# Designing a minibinder for the arginine repressor

The target is a bacterial arginine repressor.

Target sequence: MTPDRRRTRERAILHIIGSRPVRSQIELVAALAREGISTTQTTLSRDFQRLGIVKRPGPGGPRYQRPGRDTTPPSPQRMLAATLSELALDIGPGNALFAIRTLSGCANAVAIALDEADLDGVLATVAGDDTILVLCRDAKTRSALVNELRSLAQL

Starting binder: SPEAEDERKRAILRYMGEQAIADLAGVISPENAAEVMEIVNSGLSVSEIVRRMLEVMERVEAEQ

The predicted pose of the binder on its target:
């Protein structure tokens, strides 16, 4: 990705979320497409982290907001919670592995947030299109992590 | 590169398959264990391997 194309996309993102309520990455992909900018949810997730964009309370419910007068970027853990809350559909227990089911095309965005949160006891993750497989150190760690992630995702 | 990332994911999936079978020793049937290894060594896309792995894990859990 050339810096010029990234900068153009980032400006469009900030303009769109500043001019009207946007409550999902799917809405933002569509809004960007209407302005001639093709992108993916994985790319937007990285843009959000770079730009410090999060959902915040507002009229009509939570919406994406640019960093305001408080320009402190969210921690990776806070970004993971926001990403899971928005994009995860289910987080299931398993015997050796657990899975996170996501909206179609969203698994990589969630996996990035997982990786950046550097969660203890995660040995490996792999994202497909709508599912992330997570391998944990042991069953006790797996159970604790599933419970923690469900709480963060409000599931 | 996209090819290097795909190869990395495939290597991780093989590792996951081996660890899952080891963790499920005594619980997973030989047929399900063989299926896990067939899936992770397949030429299928990463997304399809992930989906099929989840299906096997769900089946193993249901059989308990």
């Amino acid at each position: 990705m050339t810096p010029d194309r990234r900068r153009t996309r980032e400006r469009a993102i900030l303009h769109i979320i500043g001019s009207r309520p946007v409550r999902s990455q799917i809405e933002l992909v569509a809004a960007l497409a209407r302005e001639g900018i093709s992108t993916t949810q994985t790319t937007l997730s990285r843009d959000f982290q770079r730009l410090g964009i999060v959902k915040r309370p507002g009229p009509g419910g939570p919406r994406y907001q640019r960093p305001g007068r408080d320009t402190t970027p969210p921690s990776p853990q806070r970004m993971l919670a926001a990403t899971l809350s928005e994009l995860a559909l289910d987080i299931g227990p398993g015997n050796a592995l657990f899975a996170i089911r996501t909206l179609s095309g969203c698994a990589n965005a969630v996996a990035i947030a997982l990786d950046e949160a550097d969660l203890d006891g995660v040995l490996a993750t792999v994202a497909g299109d709508d599912t992330i497989l997570v391998l944990c150190r042991d069953a006790k760690t797996r159970s604790a992590l599933v419970n923690e992630l469900r709480s963060l995702a409000q599931l | 590169s996209p090819e290097a990332e795909d190869e990395r994911k495939r290597a991780i999936l093989r590792y996951m398959g081996e660890q899952a079978i080891a963790d499920l020793a005594g619980v997973i049937s030989p047929e399900n264990a063989a299926e896990v290894m067939e899936i992770v060594n397949s030429g299928l896309s990463v997304s399809e391997i992930v989906r099929r792995m989840l299906e096997v894990m769900e089946r193993v859990e249901a059989e308990q």

All structures and binding changes described here come from computation, and none were measured in the lab.

## Helix 1 and the target's strands

Problem 1. Suppose E7R/Y15I enters the starting binder. What happens to binding?

Solution. It is predicted to weaken greatly, with no reliable placement on the target. In the binder's first helix, Y15 rests against target L135, while E7 has no lasting contact. Isoleucine offers less reach than tyrosine, but these contacts hardly explain so large a loss. The start remains the working design.

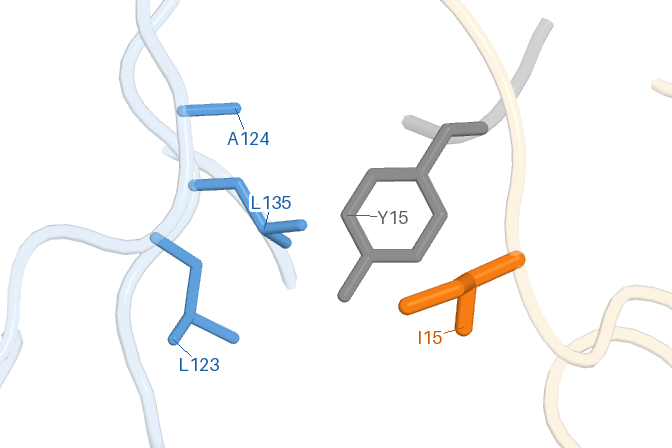
Y15I, overlaid on the earlier pose near target L123, A124 and L135, with the old side chain gray, the new one orange and target residues blue. Dashes in these pictures mark polar contacts in a single prediction; the text goes by what most predictions agree on, which may be fewer bonds.

Problem 2. Evaluate Y15R/M16F: better, worse or equivalent?

Solution. Far worse in the prediction, with no convincing pose. Binder M16 lies across target A124, T125, V126, L133, V134 and L135. A rigid phenyl ring may fit this surface less well than flexible methionine, and R15 would bring charge near target L135. Neither swap is kept.

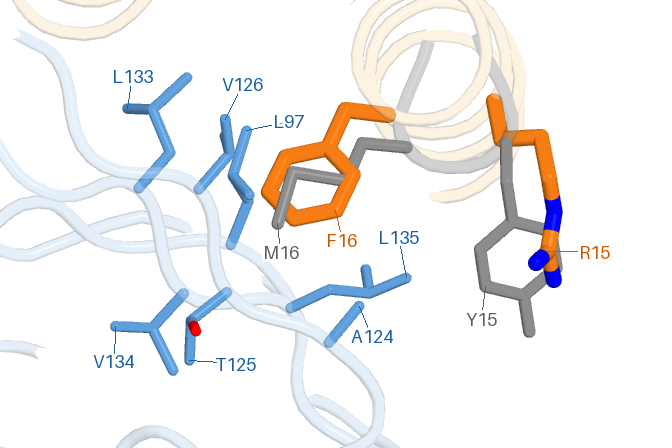
M16F and Y15R with target L97, A124 to V126 and L133 to L135.

Problem 3. Is L13T/E61L predicted to improve on the working design?

Solution. No, it is a large step backward, and its placement is uncertain. Binder L13 covers target V126, which the smaller, more polar threonine may do poorly. Binder E61, in helix 3, only grazes target P93, G94 and N95. That makes L13T the likelier cause, though this trial cannot separate them.

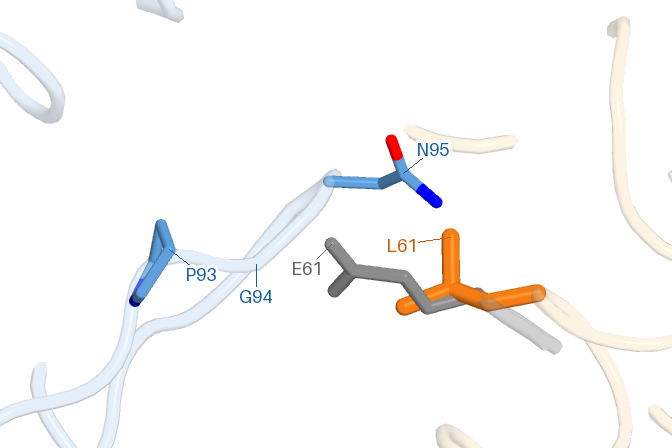
E61L, overlaid on the earlier pose beside target P93, G94 and N95.

Problem 4. What would R14P/A20L do to binding?

Solution. It would likely improve. Binder position 20 meets target L97 before and after, and leucine plausibly covers that hydrophobic side chain more fully. Position 14 makes no stable contact either way. Binder D23 gains a hydrogen bond to the target's L97 backbone, while binder L24 leaves target N95 and A96. This pair becomes part of the working design.

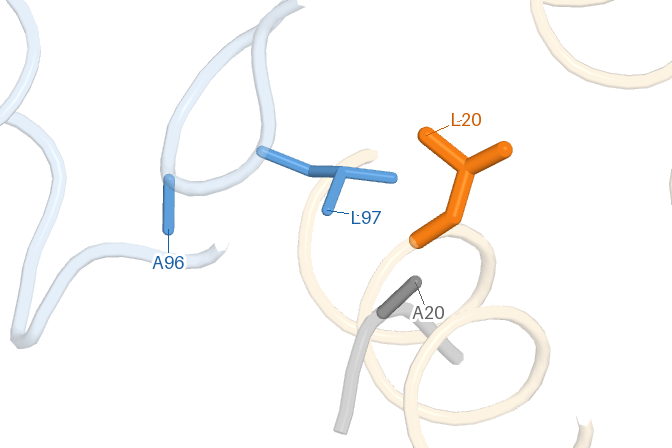
A20L beside target A96 and L97.

## Helix 3 and the target's G128 loop

Problem 5. Is Q19F/V50N better, worse or equivalent?

Solution. Worse, by prediction. Binder F19 touches target L135 as Q19 did. In helix 3, N50 keeps valine's contacts with target T131 and L133 and adds hydrogen bonds to the backbone of target V126 and T131. Those bonds may not repay the cost of burying a polar amide, and binder D23 loses its bond to target L97. Both swaps are dropped.

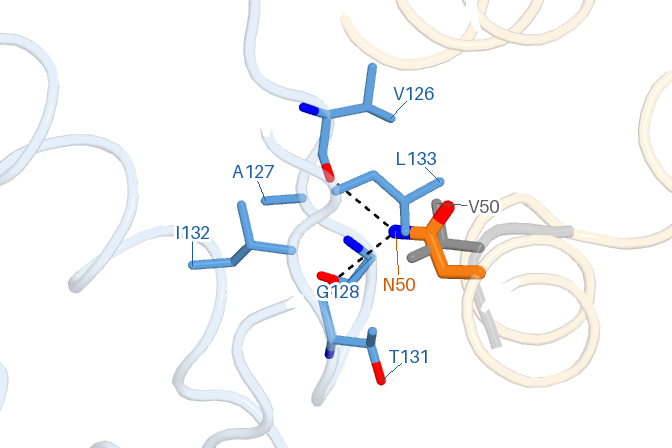
V50N among target V126 to G128 and T131 to L133.

Problem 6. Does Y15I/A22K/S47A improve on the working design?

Solution. Yes, the prediction improves. Binder A47 still lies against target G128 and D129, so serine's hydrogen bond to the D129 backbone appears dispensable. Binder I15 only brushes target L135, and K22 has no lasting contact. Elsewhere, binder R8 gains a bond to the target's T125 backbone, and binder I12 and V50 reach target A124 and G128, respectively, suggesting closer seating.

All three swaps carry forward, with no way to credit one alone. Y15I, also present in trial 1, is evidently tolerable in this setting.

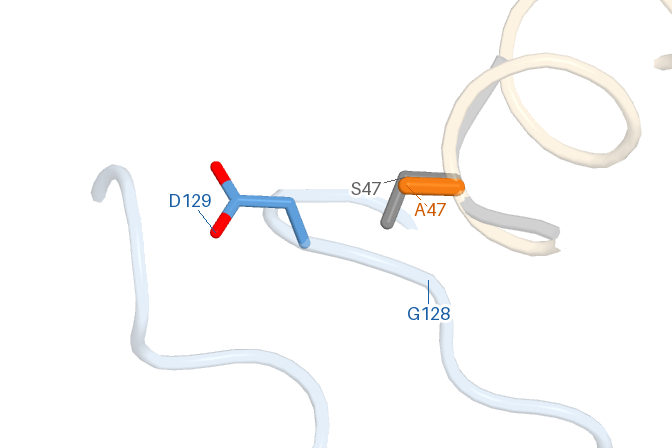
S47A against target G128 and D129.

## The hydrophobic face and its rim

Problem 7. Suppose M16I/D23M/M57Y is introduced. How does binding respond?

Solution. It would probably weaken sharply, with a shifted pose. Binder M16 spans target L97, A124 to V126, L133 and L135, whereas the shorter, branched I16 reaches only L135. Binder M23 touches target L97 but lacks aspartate's hydrogen bonds to the A96 and L97 backbone. Binder position 57 moves from target P93, L97 and F98 to A99 and T131.

The shift also costs binder R8 and K9 their backbone bonds and brings binder E58 near the like-charged target D130. Any of the swaps could be responsible, and none stays.

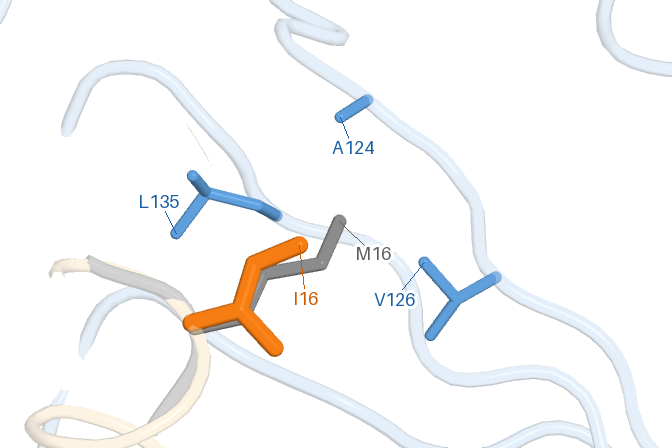
M16I near target A124, V126 and L135, with the old binder overlaid on the new pose.

Problem 8. Evaluate Q19E/L20R/L54M against the working design.

Solution. It is computed to be much worse, with no dependable pose. Binder Q19 and L20 rest on target L135 and L97, respectively, and charged replacements probably suit those leucines badly. Binder L54 meets target R101 and T131. Methionine is a milder change there, although its effect is not isolated. The set is discarded.

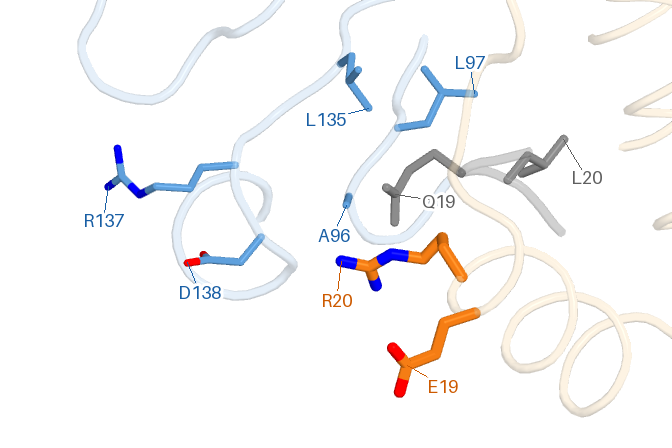
L20R and Q19E, overlaid on the earlier pose near target A96, L97, L135, R137 and D138.

Problem 9. Is P2A/A4E predicted to be an improvement?

Solution. No, it is roughly equal. Both positions sit at the beginning of the binder's first helix and make no sustained target contact before or after, which probably explains the indifference. The working design is unchanged.

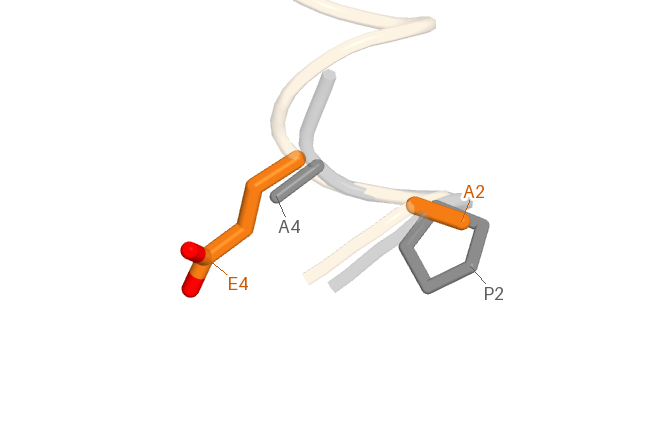
P2A and A4E, with no target residue close enough to draw.

Problem 10. What happens to binding with I12L/D23G?

Solution. It would probably weaken. Binder L12 retains isoleucine's contacts with target A124 and V126. Binder G23 keeps a main-chain hydrogen bond to target N95, but loses aspartate's packing and its bonds to the target's A96 and L97 backbone. Binder M57 also leaves target P93. The missing aspartate seems the likelier cause, especially as glycine tends to loosen helices. Neither swap stays.

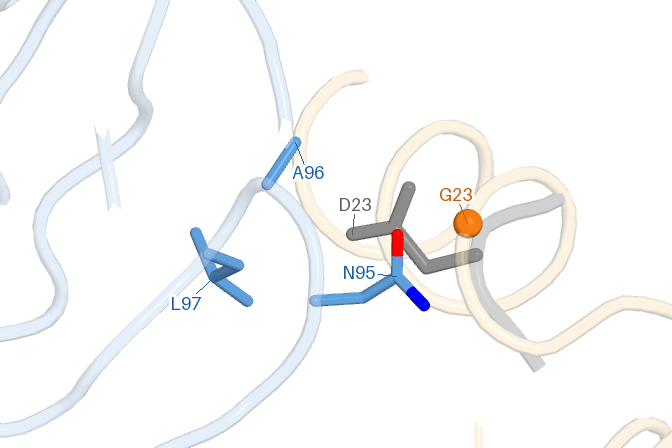
D23G beside target N95, A96 and L97.

## The target's A127 edge and the binder's outer positions

Problem 11. Judge K9L/M53V: better, worse or equivalent?

Solution. Far worse as modelled, without a trustworthy pose. Binder K9 lays its chain on target V126 and hydrogen-bonds to target N108 and the A127 backbone. Leucine's side chain cannot make those bonds. Valine may also be too short to replace binder M53 against target L133. Both are rejected.

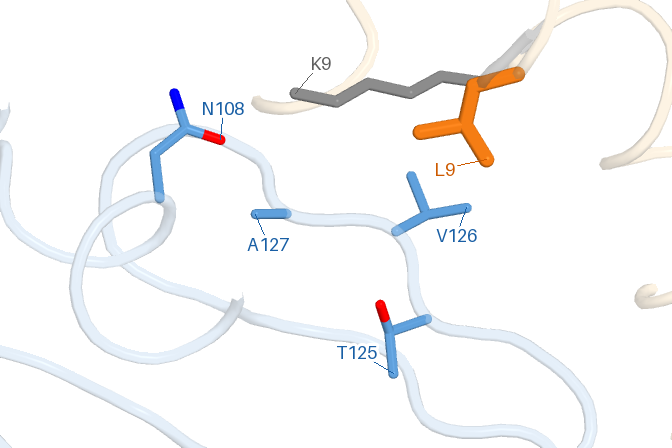
K9L, overlaid on the earlier pose near target N108, T125, V126 and A127.

Problem 12. Would P14R/V36A improve on the working design?

Solution. No, predicted binding is about the same. Neither position 14 nor position 36, in the binder's second helix, holds a target contact. Binder R8 and D23 lose their bonds to target T125 and L97 with little apparent cost. Restoring R14 hints that A20L drove the gain in trial 4, though V36A clouds the comparison. P14 and V36 remain.

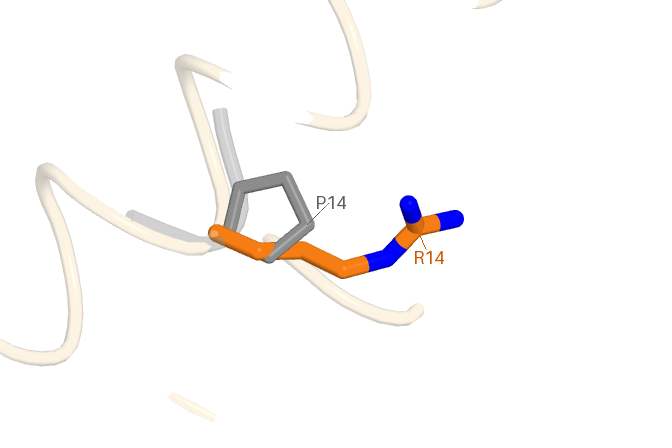
P14R, with no target residue near enough to show.

Problem 13. Suppose the binder receives K9E/I15L. What follows?

Solution. Binding would likely fall steeply, and no clear pose emerges. Glutamate cannot donate a hydrogen bond to the target's A127 backbone as lysine does. Binder I15 barely reaches target L135, so the conservative I15L seems the lesser suspect. The working design stands.

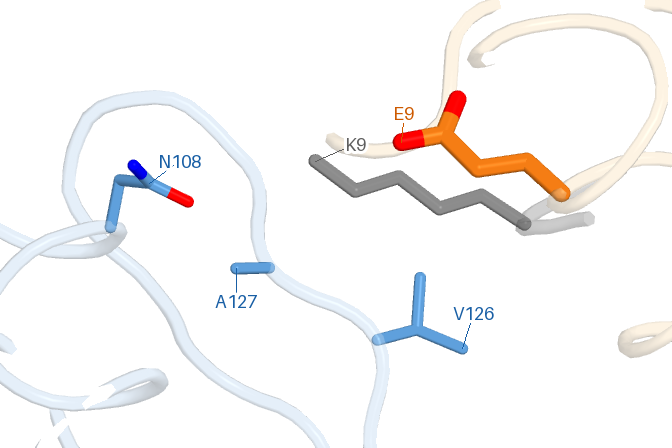
K9E beside target N108, V126 and A127.

Problem 14. Is K9R/D23A better, worse or equivalent?

Solution. Much worse by prediction, again with uncertain placement. Arginine preserves the charge of binder K9, but its broad tip may fit poorly by target A127. Alanine removes the carboxylate with which binder D23 holds the target's A96 and L97 backbone. With both anchors altered, arginine alone cannot be judged. Neither swap is kept.

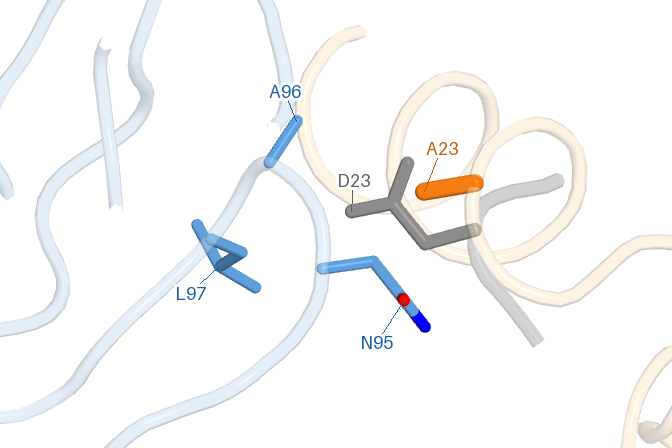
D23A next to target N95, A96 and L97.

Problem 15. Is K9W/L54D an advance on the working design?

Solution. No, it is a large predicted setback, in a different pose. Binder W9 keeps none of lysine's contacts. Binder position 54 leaves target R101 and T131 for G94 and N95, bonding to the N95 backbone. Aspartate might seem a natural partner for target R101, but no such pairing appears. The variant is dropped.

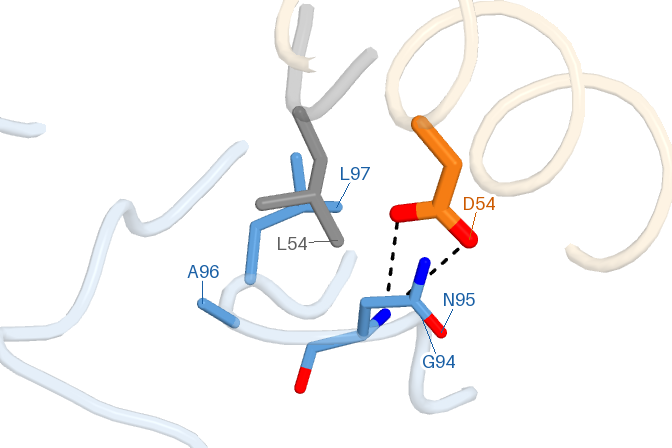
L54D near target G94, N95, A96 and L97, with the old binder overlaid on the new pose.

Problem 16. How would E7R/L24N affect binding?

Solution. It would likely improve. Neither helix 1 position holds a target contact before or after. Binder L54 gains target P93, while binder D23 loses its main-chain bond to target N95. The contacts give no clear reason for the gain. Both swaps carry forward, so E7R, like Y15I, is acceptable outside the setting of trial 1.

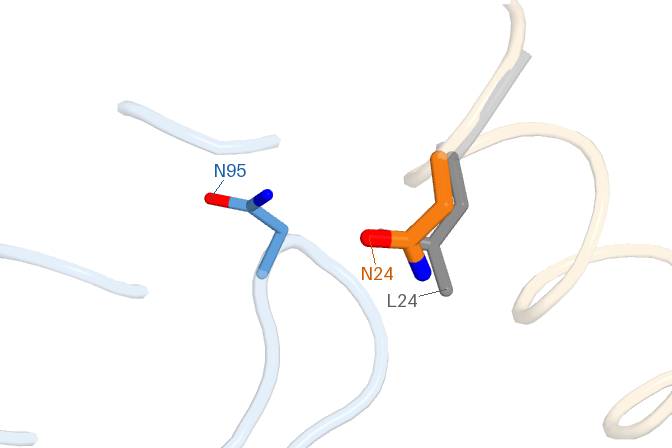
L24N near target N95.

## What the target wants

The best design comes from trial 16 and carries E7R/R14P/Y15I/A20L/A22K/L24N/S47A. It has a confidently modelled interface and is predicted to bind far better than the start.

Final binder: SPEAEDRRKRAILPIMGEQLIKDNAGVISPENAAEVMEIVNSGLSVAEIVRRMLEVMERVEAEQ

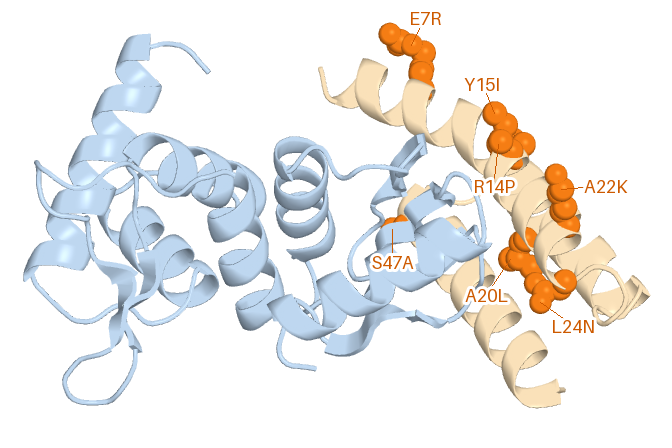
The final complex, with the target pale blue, the binder pale orange and side chains that differ from the start as orange spheres.

The predictions favor a hydrophobic center built from helices 1 and 3. Binder I12 and L13 cover target V126, flexible M16 spans the strands, and L20 meets target L97. Nonpolar V50, M53, L54 and M57 cover the surface around target L133, T131, R101 and F98. Small A47 suffices against the target's G128 loop, and neutral Q19 serves beside target L135.

At the edges, the predictions favor side chains that hydrogen-bond to the target's backbone: binder K9 to A127, D23 to A96 and L97, and perhaps R8 to T125. Every variant replacing K9, M16 or D23 fares worse, though each includes other swaps. The predictions argue against charge at binder positions 19, 20 and 54, a polar residue at 13 or 50, and a rigid or branched one at 16. Binder positions 2, 4, 14 and 36 appear tolerant of change.